# Mutating a minibinder against a Microbacterium pyridoxamine 5'-phosphate oxidase family protein

The target is a pyridoxamine 5'-phosphate oxidase family protein from Microbacterium.

Target sequence: MTAAHAPAHTRFADALDATQAQSLREILGAGRLLSLSTVTRHGEAHINTAFFTFSDDFTLYLLSPPSTEHARNAAANPSAAIAVFDSHQTHATRRGAQLFGRLDEIQPEEAESALACFRDRFPDVAEPGQAYGDFARARGVALYAFRPTRAKLFDEALLITDGYVEVALDC

Starting binder sequence: SDEEAEIARLDAEFLRELERRVEAFAMANGIFSLDLDDYGPEERAALREFAQEQIDEMARARGGDPEEYRERFRDFVERFR

Structure prediction before any mutation:
Amino acid sequence: MTAAHAPAHTRFADALDATQAQSLREILGAGRLLSLSTVTRHGEAHINTAFFTFSDDFTLYLLSPPSTEHARNAAANPSAAIAVFDSHQTHATRRGAQLFGRLDEIQPEEAESALACFRDRFPDVAEPGQAYGDFARARGVALYAFRPTRAKLFDEALLITDGYVEVALDC
Amino acid sequence: SDEEAEIARLDAEFLRELERRVEAFAMANGIFSLDLDDYGPEERAALREFAQEQIDEMARARGGDPEEYRERFRDFVERFR
């Protein structure tokens, strides 16, 4: 595995046009929980939920003890998928996103901004100004970042489509 | 009727505020999912007790009977079984 740098013009956020970005932002902004699929060490699907927030570039953040099954799965195989949908949606009110990408423990250079992002949405998660390292130790948790490389957007009204629009990074 | 619509509106408002309070409690106590596979009976009990306490407090704030509200919003509390 290489630590190759992706070209700046292939970031997931840059693959969305303005309307698609608006659609995804509204879907993620309305949701408070996500469904997360990870791959077990036996190559099987796993699913769980988590509270989440997201950045302007559509990185999603979640908090979990590293001992949870999904965190252990991601540590061994970062391939993951995320769904954000209203569980009671109908065809006429269908709005949601299916995101495909990687789930990794937060990188040190991102940790403070990610915790601040989480605190903006969930003010009671951590004390203002608390450093990530202290927070993570005190709670027994880590931040995880999900970086999409592909999405299916279900937003019939805004995207004027009969199903979904697929967006992907160039291969 | 107008009365029925108002009752439904007030119940929806009650439920939204109850959810907000329980989410804040969960975050303050290191519970980052309402899918409780990752948490044990102690965390589940804490969520149930807090939710019940909030129902009582919110019912009293509306001038209502806490026992009636406990029954009305019982399904919310049952999710933490």

All structures and outcomes described here are predictions from a structural model, and none has been checked by experiment.

1. The predicted interaction with the target is unaffected by Leu15Tyr. This position lies in the binder's first helix, and neither side chain makes a lasting contact with the target, so the aromatic ring has nothing to work with in this pose. The starting design remains the template, the best design so far, on which the next mutant is built.

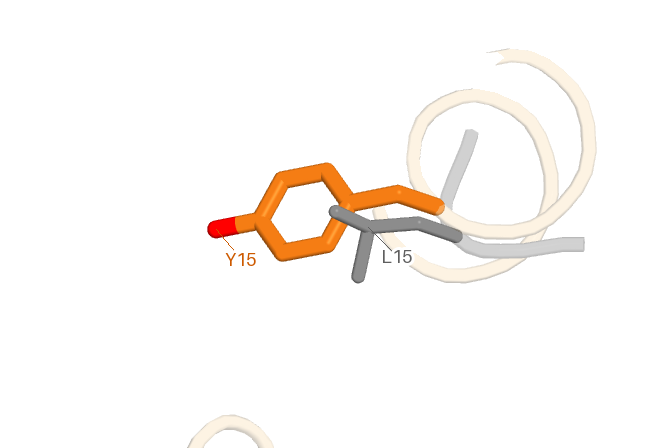
Leu15Tyr in close-up, with the old side chain gray and the new one orange; target residues are blue in these views, but none is near enough to be drawn here. Here and below, any dashes link polar atoms that lie close in one sampled model; the description keeps to bonds found in a majority of the models.

2. In terms of binding the target, Gly30Leu presumably makes the binder inferior to the template. Gly30 sits in the loop just after the first helix and only grazes target Arg139. With leucine there, the model cannot place the binder reliably. Glycine allows backbone angles that other residues resist, so the loop may need that freedom, or may simply lack room for a side chain.

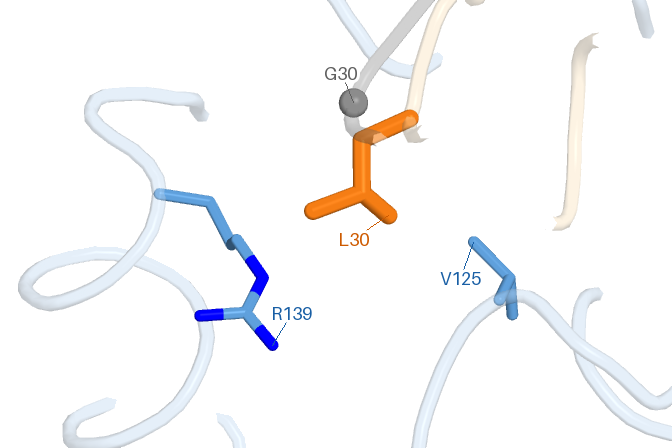
Gly30Leu with target Val125 and Arg139.

3. With Phe32Pro, predicted target binding is diminished. In the template, this loop residue makes a main-chain hydrogen bond with Phe51, on a target strand, and lays its ring against target Leu63, Val125 and Val141. The mutant has no dependable binding mode. Proline has no amide hydrogen to donate, restricts the backbone and cannot fill the space of a phenyl ring, so it probably undermines both the strand pairing and the hydrophobic contact.

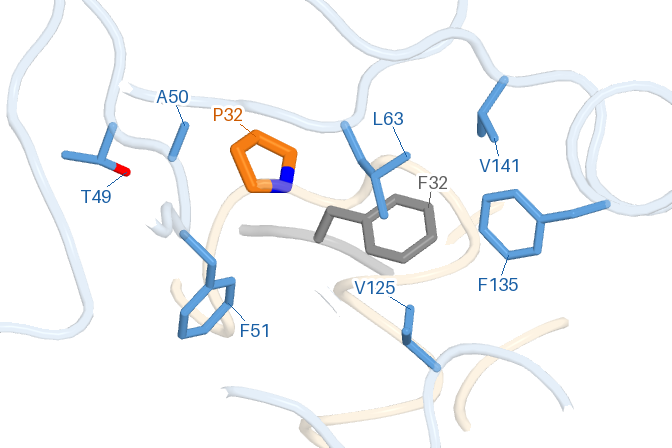
Phe32Pro with target residues including Phe51, Leu63, Val125 and Val141.

4. Carrying Ala24Glu, Phe32Pro, Leu34Phe and Asp56Asn, the binder is expected to interact with the target more weakly than the template does. In the template, Ala24 brushes target Asp124, Leu34 rests on target Phe51, and Asp56, in the second helix, is out of contact. The mutant's placement is uncertain. Since Phe32Pro is harmful alone, it could account for the result, and we learn little about the other mutations.

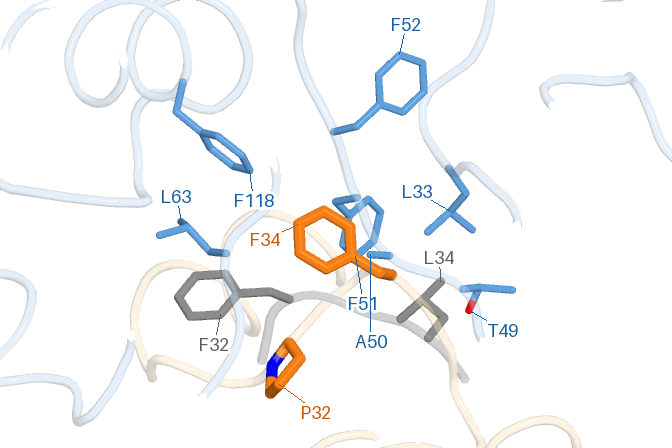
Phe32Pro and Leu34Phe laid onto the template's pose, with target residues including Leu33, Thr49, Phe51 and Leu63.

5. The modelled interaction suffers with Ala24Asp, Ala28Phe, Ser33Phe and Asp38Glu. In the template, the backbone of Ala28 hydrogen-bonds to target Arg139, Ser33 hydrogen-bonds to the backbone of target Thr49, and Asp38 leans on target Thr68. No convincing complex emerges for the mutant. Large rings replacing small residues could crowd the interface, and an aspartate at 24 could repel target Asp124, but these effects cannot be separated.

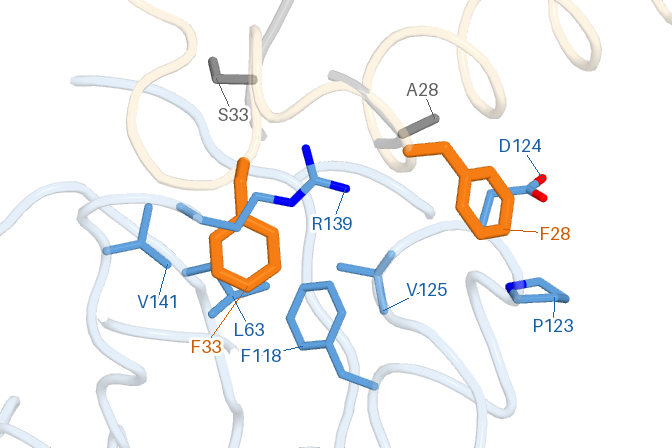
Ala28Phe and Ser33Phe laid onto the template's pose, with target residues including Asp124, Val125, Arg139 and Val141.

6. Glu23Ala presumably makes the binder far superior to the template. Glu23, in the first helix, lies against target Arg32 and Phe51 and forms a salt bridge with the arginine. Alanine gives up the salt bridge but still touches both residues. Elsewhere, binder Glu19, Arg20 and Ala28 now reach target His88, Arg32 and Asp124, respectively, while binder Phe32 loses touch with target Val125. My reading is that the small side chain lets the helix settle more snugly and avoids burying a carboxylate beside an aromatic ring, which seems worth more than the ion pair. This mutant becomes the template.

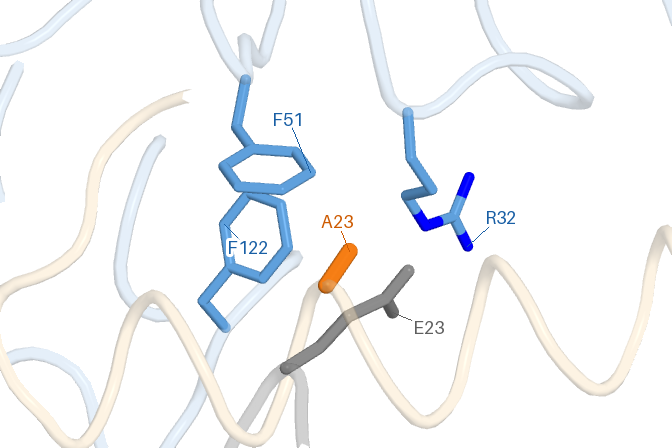
Glu23Ala with target Arg32, Phe51 and Phe122.

7. With Phe80Leu, predicted target binding is enhanced. Position 80 is in the binder's C-terminal tail, and neither residue has a persistent contact with the target. The backbone of binder Leu34 does gain a hydrogen bond to target Thr49, but the contacts do not explain how the tail would bring that about. Leu80 joins Ala23 in the template.

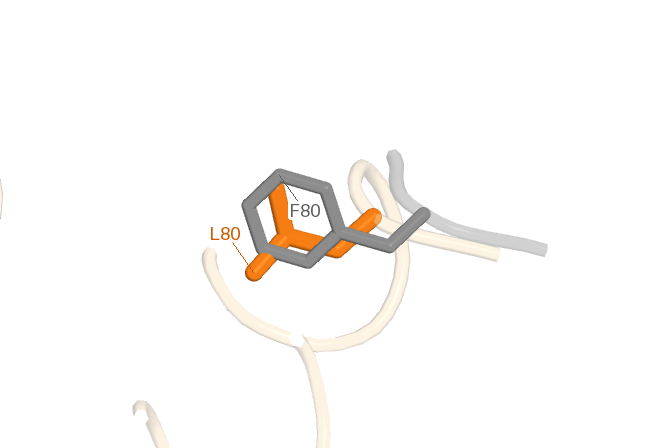
Phe80Leu, with no target residue near enough to be drawn.

8. Carrying Leu15Tyr, now on the updated template, the binder forms a predicted interaction that matches the template's. In this background Leu15 reaches His88 in a target loop. Tyrosine keeps that contact and extends to target Ser87, while binder Arg16 loses its own contact with His88. The gain and the loss may cancel, and the mutation is not kept.

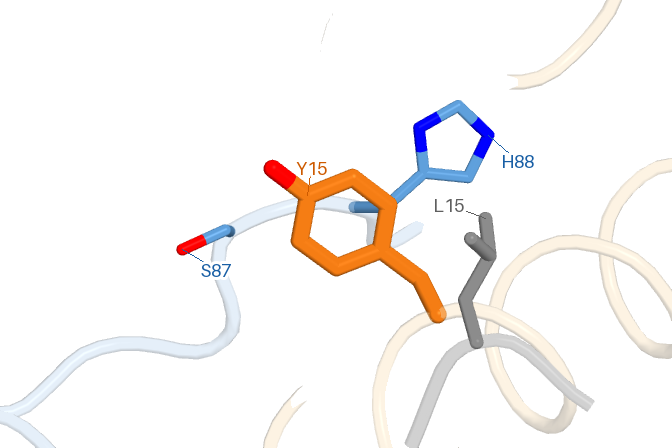
Leu15Tyr with target Ser87 and His88.

9. The computed interaction suffers badly with Ala23Ile, Gly30Ala, Leu34Thr and Asp35Glu. In the template, Ala23 fits against target Arg32 and Phe51, and Gly30 lies near target Arg139. Binder Leu34 covers target Leu33 and Phe51, while Asp35 touches target Asn48 and hydrogen-bonds to Thr49. The model finds no trustworthy arrangement for the mutant. Added bulk at 23 or 30, a less hydrophobic residue at 34 and a longer acid at 35 are all plausible causes, and none is isolated.

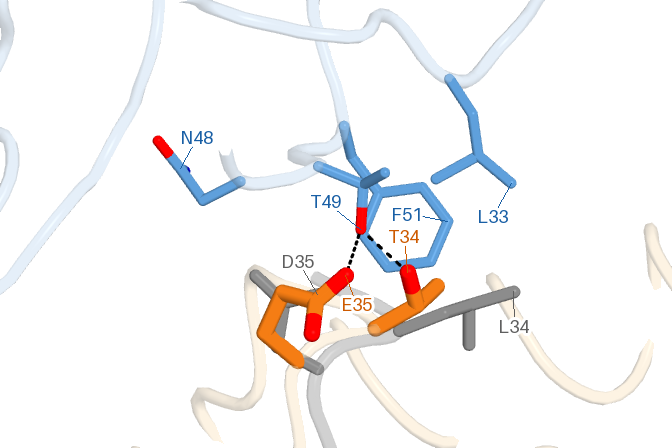
Leu34Thr and Asp35Glu with target Leu33, Asn48, Thr49 and Phe51.

10. Arg9Lys, Ala23Glu, Met27Phe and Leu34Gln together presumably leave the binder far inferior to the template. Glu23 restores the salt bridge to target Arg32 but lacks alanine's contact with target Phe51. Met27, in the first helix, nestles among target Phe51, Phe118, Phe122 and Val125, whereas the stiffer Phe27 reaches only Phe51 and Phe122. Gln34 hydrogen-bonds to target Thr49 but abandons target Leu33 and Phe51, and Lys9 loses the arginine's faint contact with target Thr90. The whole binder shifts, with its Asn29 picking up target Arg139 and its Leu15 and Arg16 leaving target His88. New polar contacts apparently fail to repay the lost hydrophobic ones. Reversing the mutation of mutant 6 probably contributes, though its share is unknown.

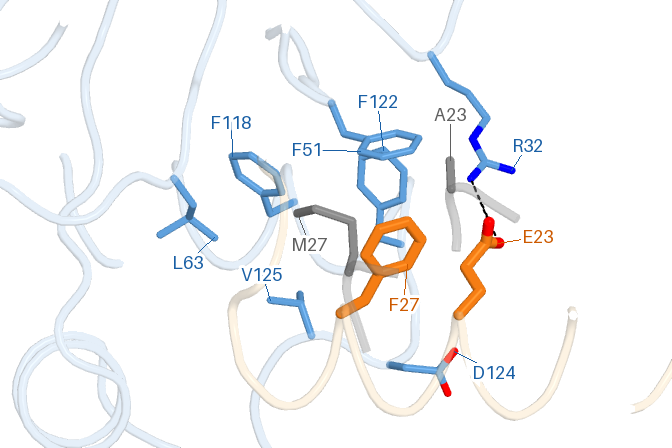
Met27Phe and Ala23Glu with target residues including Arg32, Phe51, Phe118, Phe122 and Val125.

11. With Glu19Phe, Ala28Asp, Asn29Ser and Ser33Leu, predicted target binding is greatly diminished. In the template, Glu19 hydrogen-bonds to target His88, and Ala28 sits against target Asp124 while its backbone bonds to target Arg139. Asn29 and Ser33 touch the target only lightly. The mutant cannot be positioned with any assurance. Phenylalanine cannot make the glutamate's hydrogen bond, and Asp28 would put like charges side by side, but any of these mutations could be responsible.

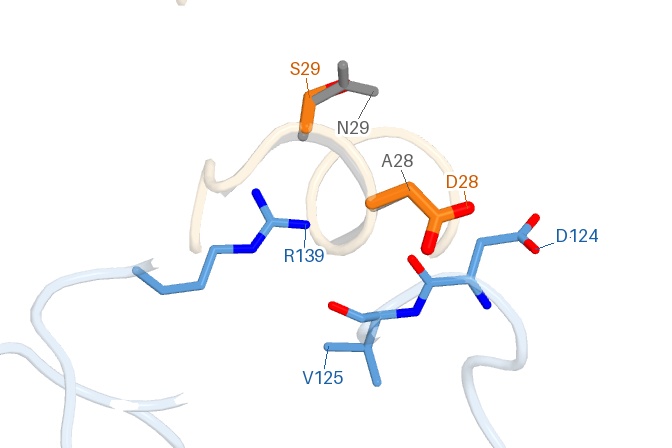
Ala28Asp and Asn29Ser laid onto the template's pose, with target Asp124, Val125 and Arg139.

12. Carrying Leu15Tyr, Phe32Tyr, Glu43Asn and Ala45Glu, the binder is expected to interact with the target more strongly than the template does. Tyr32 keeps the main-chain bond with target Phe51 and the ring contacts with target Leu63 and Val141, and adds a hydrogen bond to target Arg139. Tyr15 touches target His88 as leucine did, and positions 43 and 45, in the second helix, stay clear of the target. Binder Glu19 gains contact with target Arg32 and Leu33, and Ala23 with target Phe122. Against that, binder Leu34 and Asp35 give up some hydrogen bonding to target Thr49, and Arg16 leaves target His88. Tyr32 is the most attractive explanation, since its hydroxyl suits a hydrophobic site with an arginine at the rim and Leu15Tyr alone is neutral, but it is never tested by itself. All four mutations enter the template.

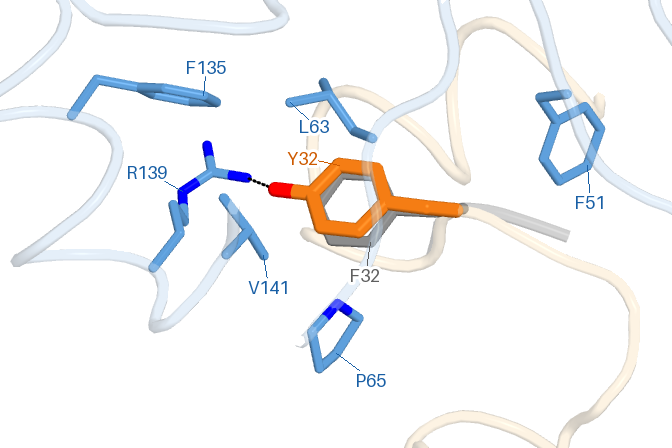
Phe32Tyr with target residues including Phe51, Leu63, Arg139 and Val141.

13. The modelled interaction suffers severely with Ala24Phe. Ala24, in the first helix, makes only glancing contact with target Phe122, which might look like an opening for aromatic stacking. Yet the mutant has no well-defined place on the target. The helix probably runs too close to the target loop from Phe122 to Asp124 to admit a ring.

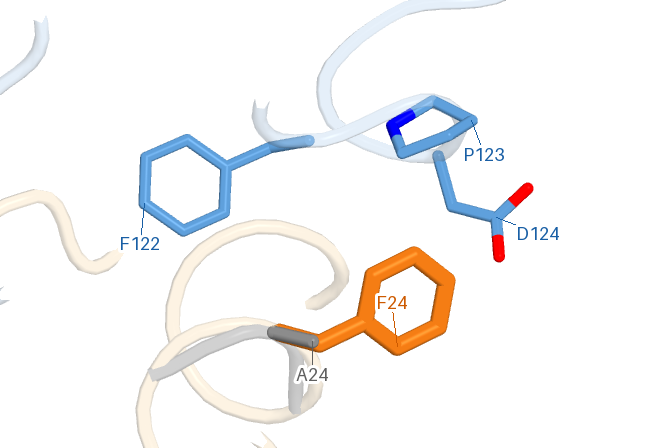
Ala24Phe laid onto the template's pose, with target Phe122, Pro123 and Asp124.

14. Leu34Val presumably makes the binder far inferior to the template. Binder Leu34 spans target Leu33, Thr49 and Phe51 and makes a main-chain hydrogen bond with Thr49. Valine still touches Thr49 and Phe51 but loses that bond and falls short of Leu33. Nearby, binder Asp35 switches its hydrogen bonding from target Asn48 to Thr49, while binder Glu19 and Ser33 lose contact with target Leu33 and Ala50, respectively. Hydrophobicity alone seems insufficient here, as the site appears to need leucine's reach and shape.

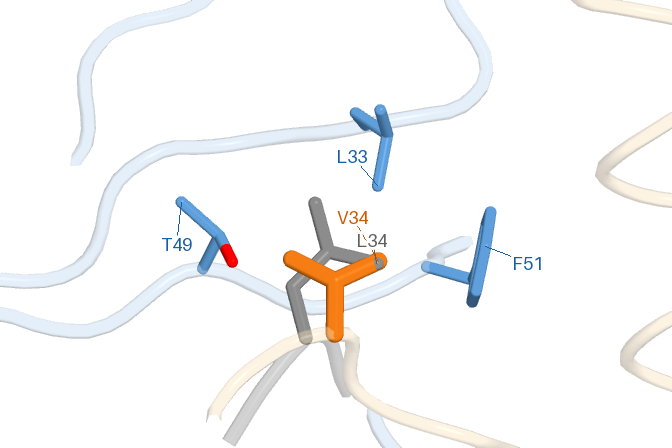
Leu34Val with target Leu33, Thr49 and Phe51.

15. With Met27Ala, predicted target binding is sharply diminished. Alanine still touches target Phe122 and Val125, and its backbone gains a hydrogen bond to target Arg139, but it cannot reach target Phe51 or Phe118. The binder's loop also adjusts, with Leu34 trading its main-chain pairing with target Thr49 for other hydrogen bonds from Leu34 and Asp35 to that residue. The likely cost is a cavity in the aromatic pocket that the long, flexible methionine fills.

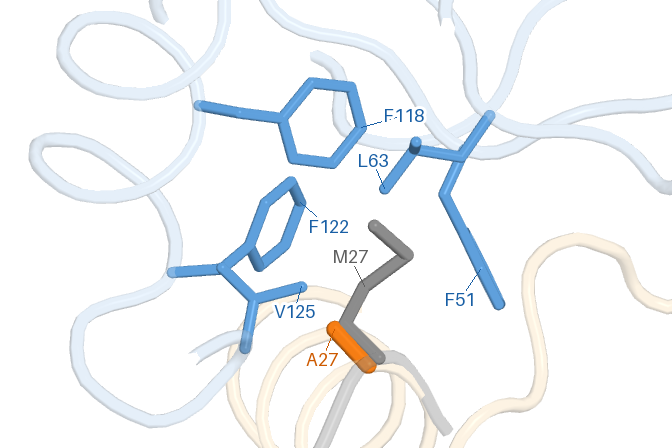
Met27Ala with target residues including Phe51, Phe118, Phe122 and Val125.

16. Carrying Ala8Leu, Ala23Leu, Ala26Trp and Ile31Trp, the binder forms a predicted interaction much weaker than the template's. In the template, Ala8 touches target Thr90, Ala23 and Ala26 both lie against target Phe51, and the loop residue Ile31 skims that same ring. The model gives no credible complex for the mutant. Every mutation adds bulk, mostly around target Phe51, so crowding is a reasonable guess, though no single residue can be blamed.

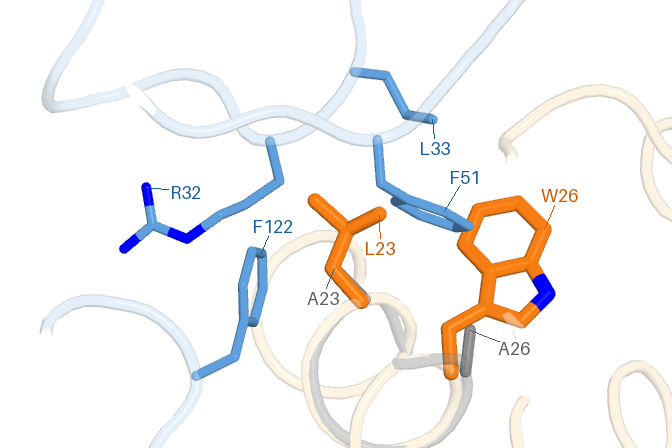
Ala23Leu and Ala26Trp laid onto the template's pose, with target Arg32, Leu33, Phe51 and Phe122.

The best design overall is mutant 12, which differs from the start by Leu15Tyr, Glu23Ala, Phe32Tyr, Glu43Asn, Ala45Glu and Phe80Leu. It is predicted to bind far better than the starting design, and its interface is modelled with confidence.

Final binder sequence: SDEEAEIARLDAEFYRELERRVAAFAMANGIYSLDLDDYGPENREALREFAQEQIDEMARARGGDPEEYRERFRDFVERLR

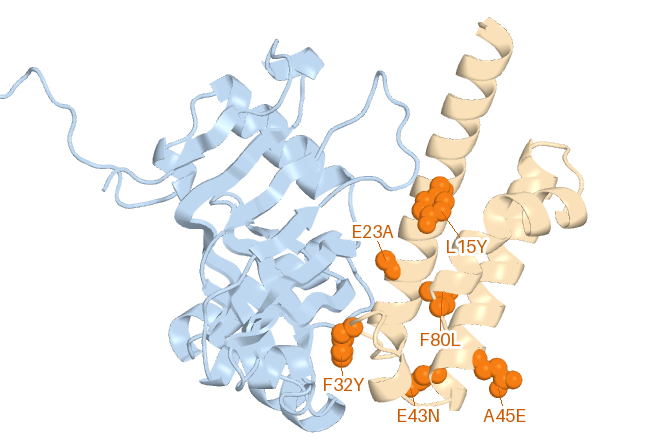
The whole final complex, with the target pale blue, the binder pale orange and the side chains that differ from the start shown as orange spheres.

The predictions favor a binder that surrounds target Phe51 with a close-fitting helix and the loop that follows it. On the helix, position 27 needs a long hydrophobic side chain, methionine being the best of those tried, to fill the pocket of target Phe51, Phe118, Phe122 and Val125. Alanine is preferred at 23, even at the price of a salt bridge, and at 24. Alanine at 26 and 28 is also worth keeping, although these positions are changed only alongside others.

In the loop, the model favors glycine at 30 and leucine at 34, along with an aromatic residue at 32 that lies against target Leu63 and Val141, where tyrosine can also reach target Arg139. The backbones of binder residues 32 and 34 should stay free to pair with target Phe51 and Thr49. Polar contacts border this core in the final design, with binder Arg16 meeting target Asp86, Glu19 the backbone of target Leu33, and Asp35 target Asn48, but their individual worth is untested.

The predictions argue against proline at 32, shorter side chains at 27 or 34, and bulk at 24 or 30. More tentatively, they discourage acids next to target Asp124 and the exchange of hydrophobic contact around target Phe51 for extra hydrogen bonds.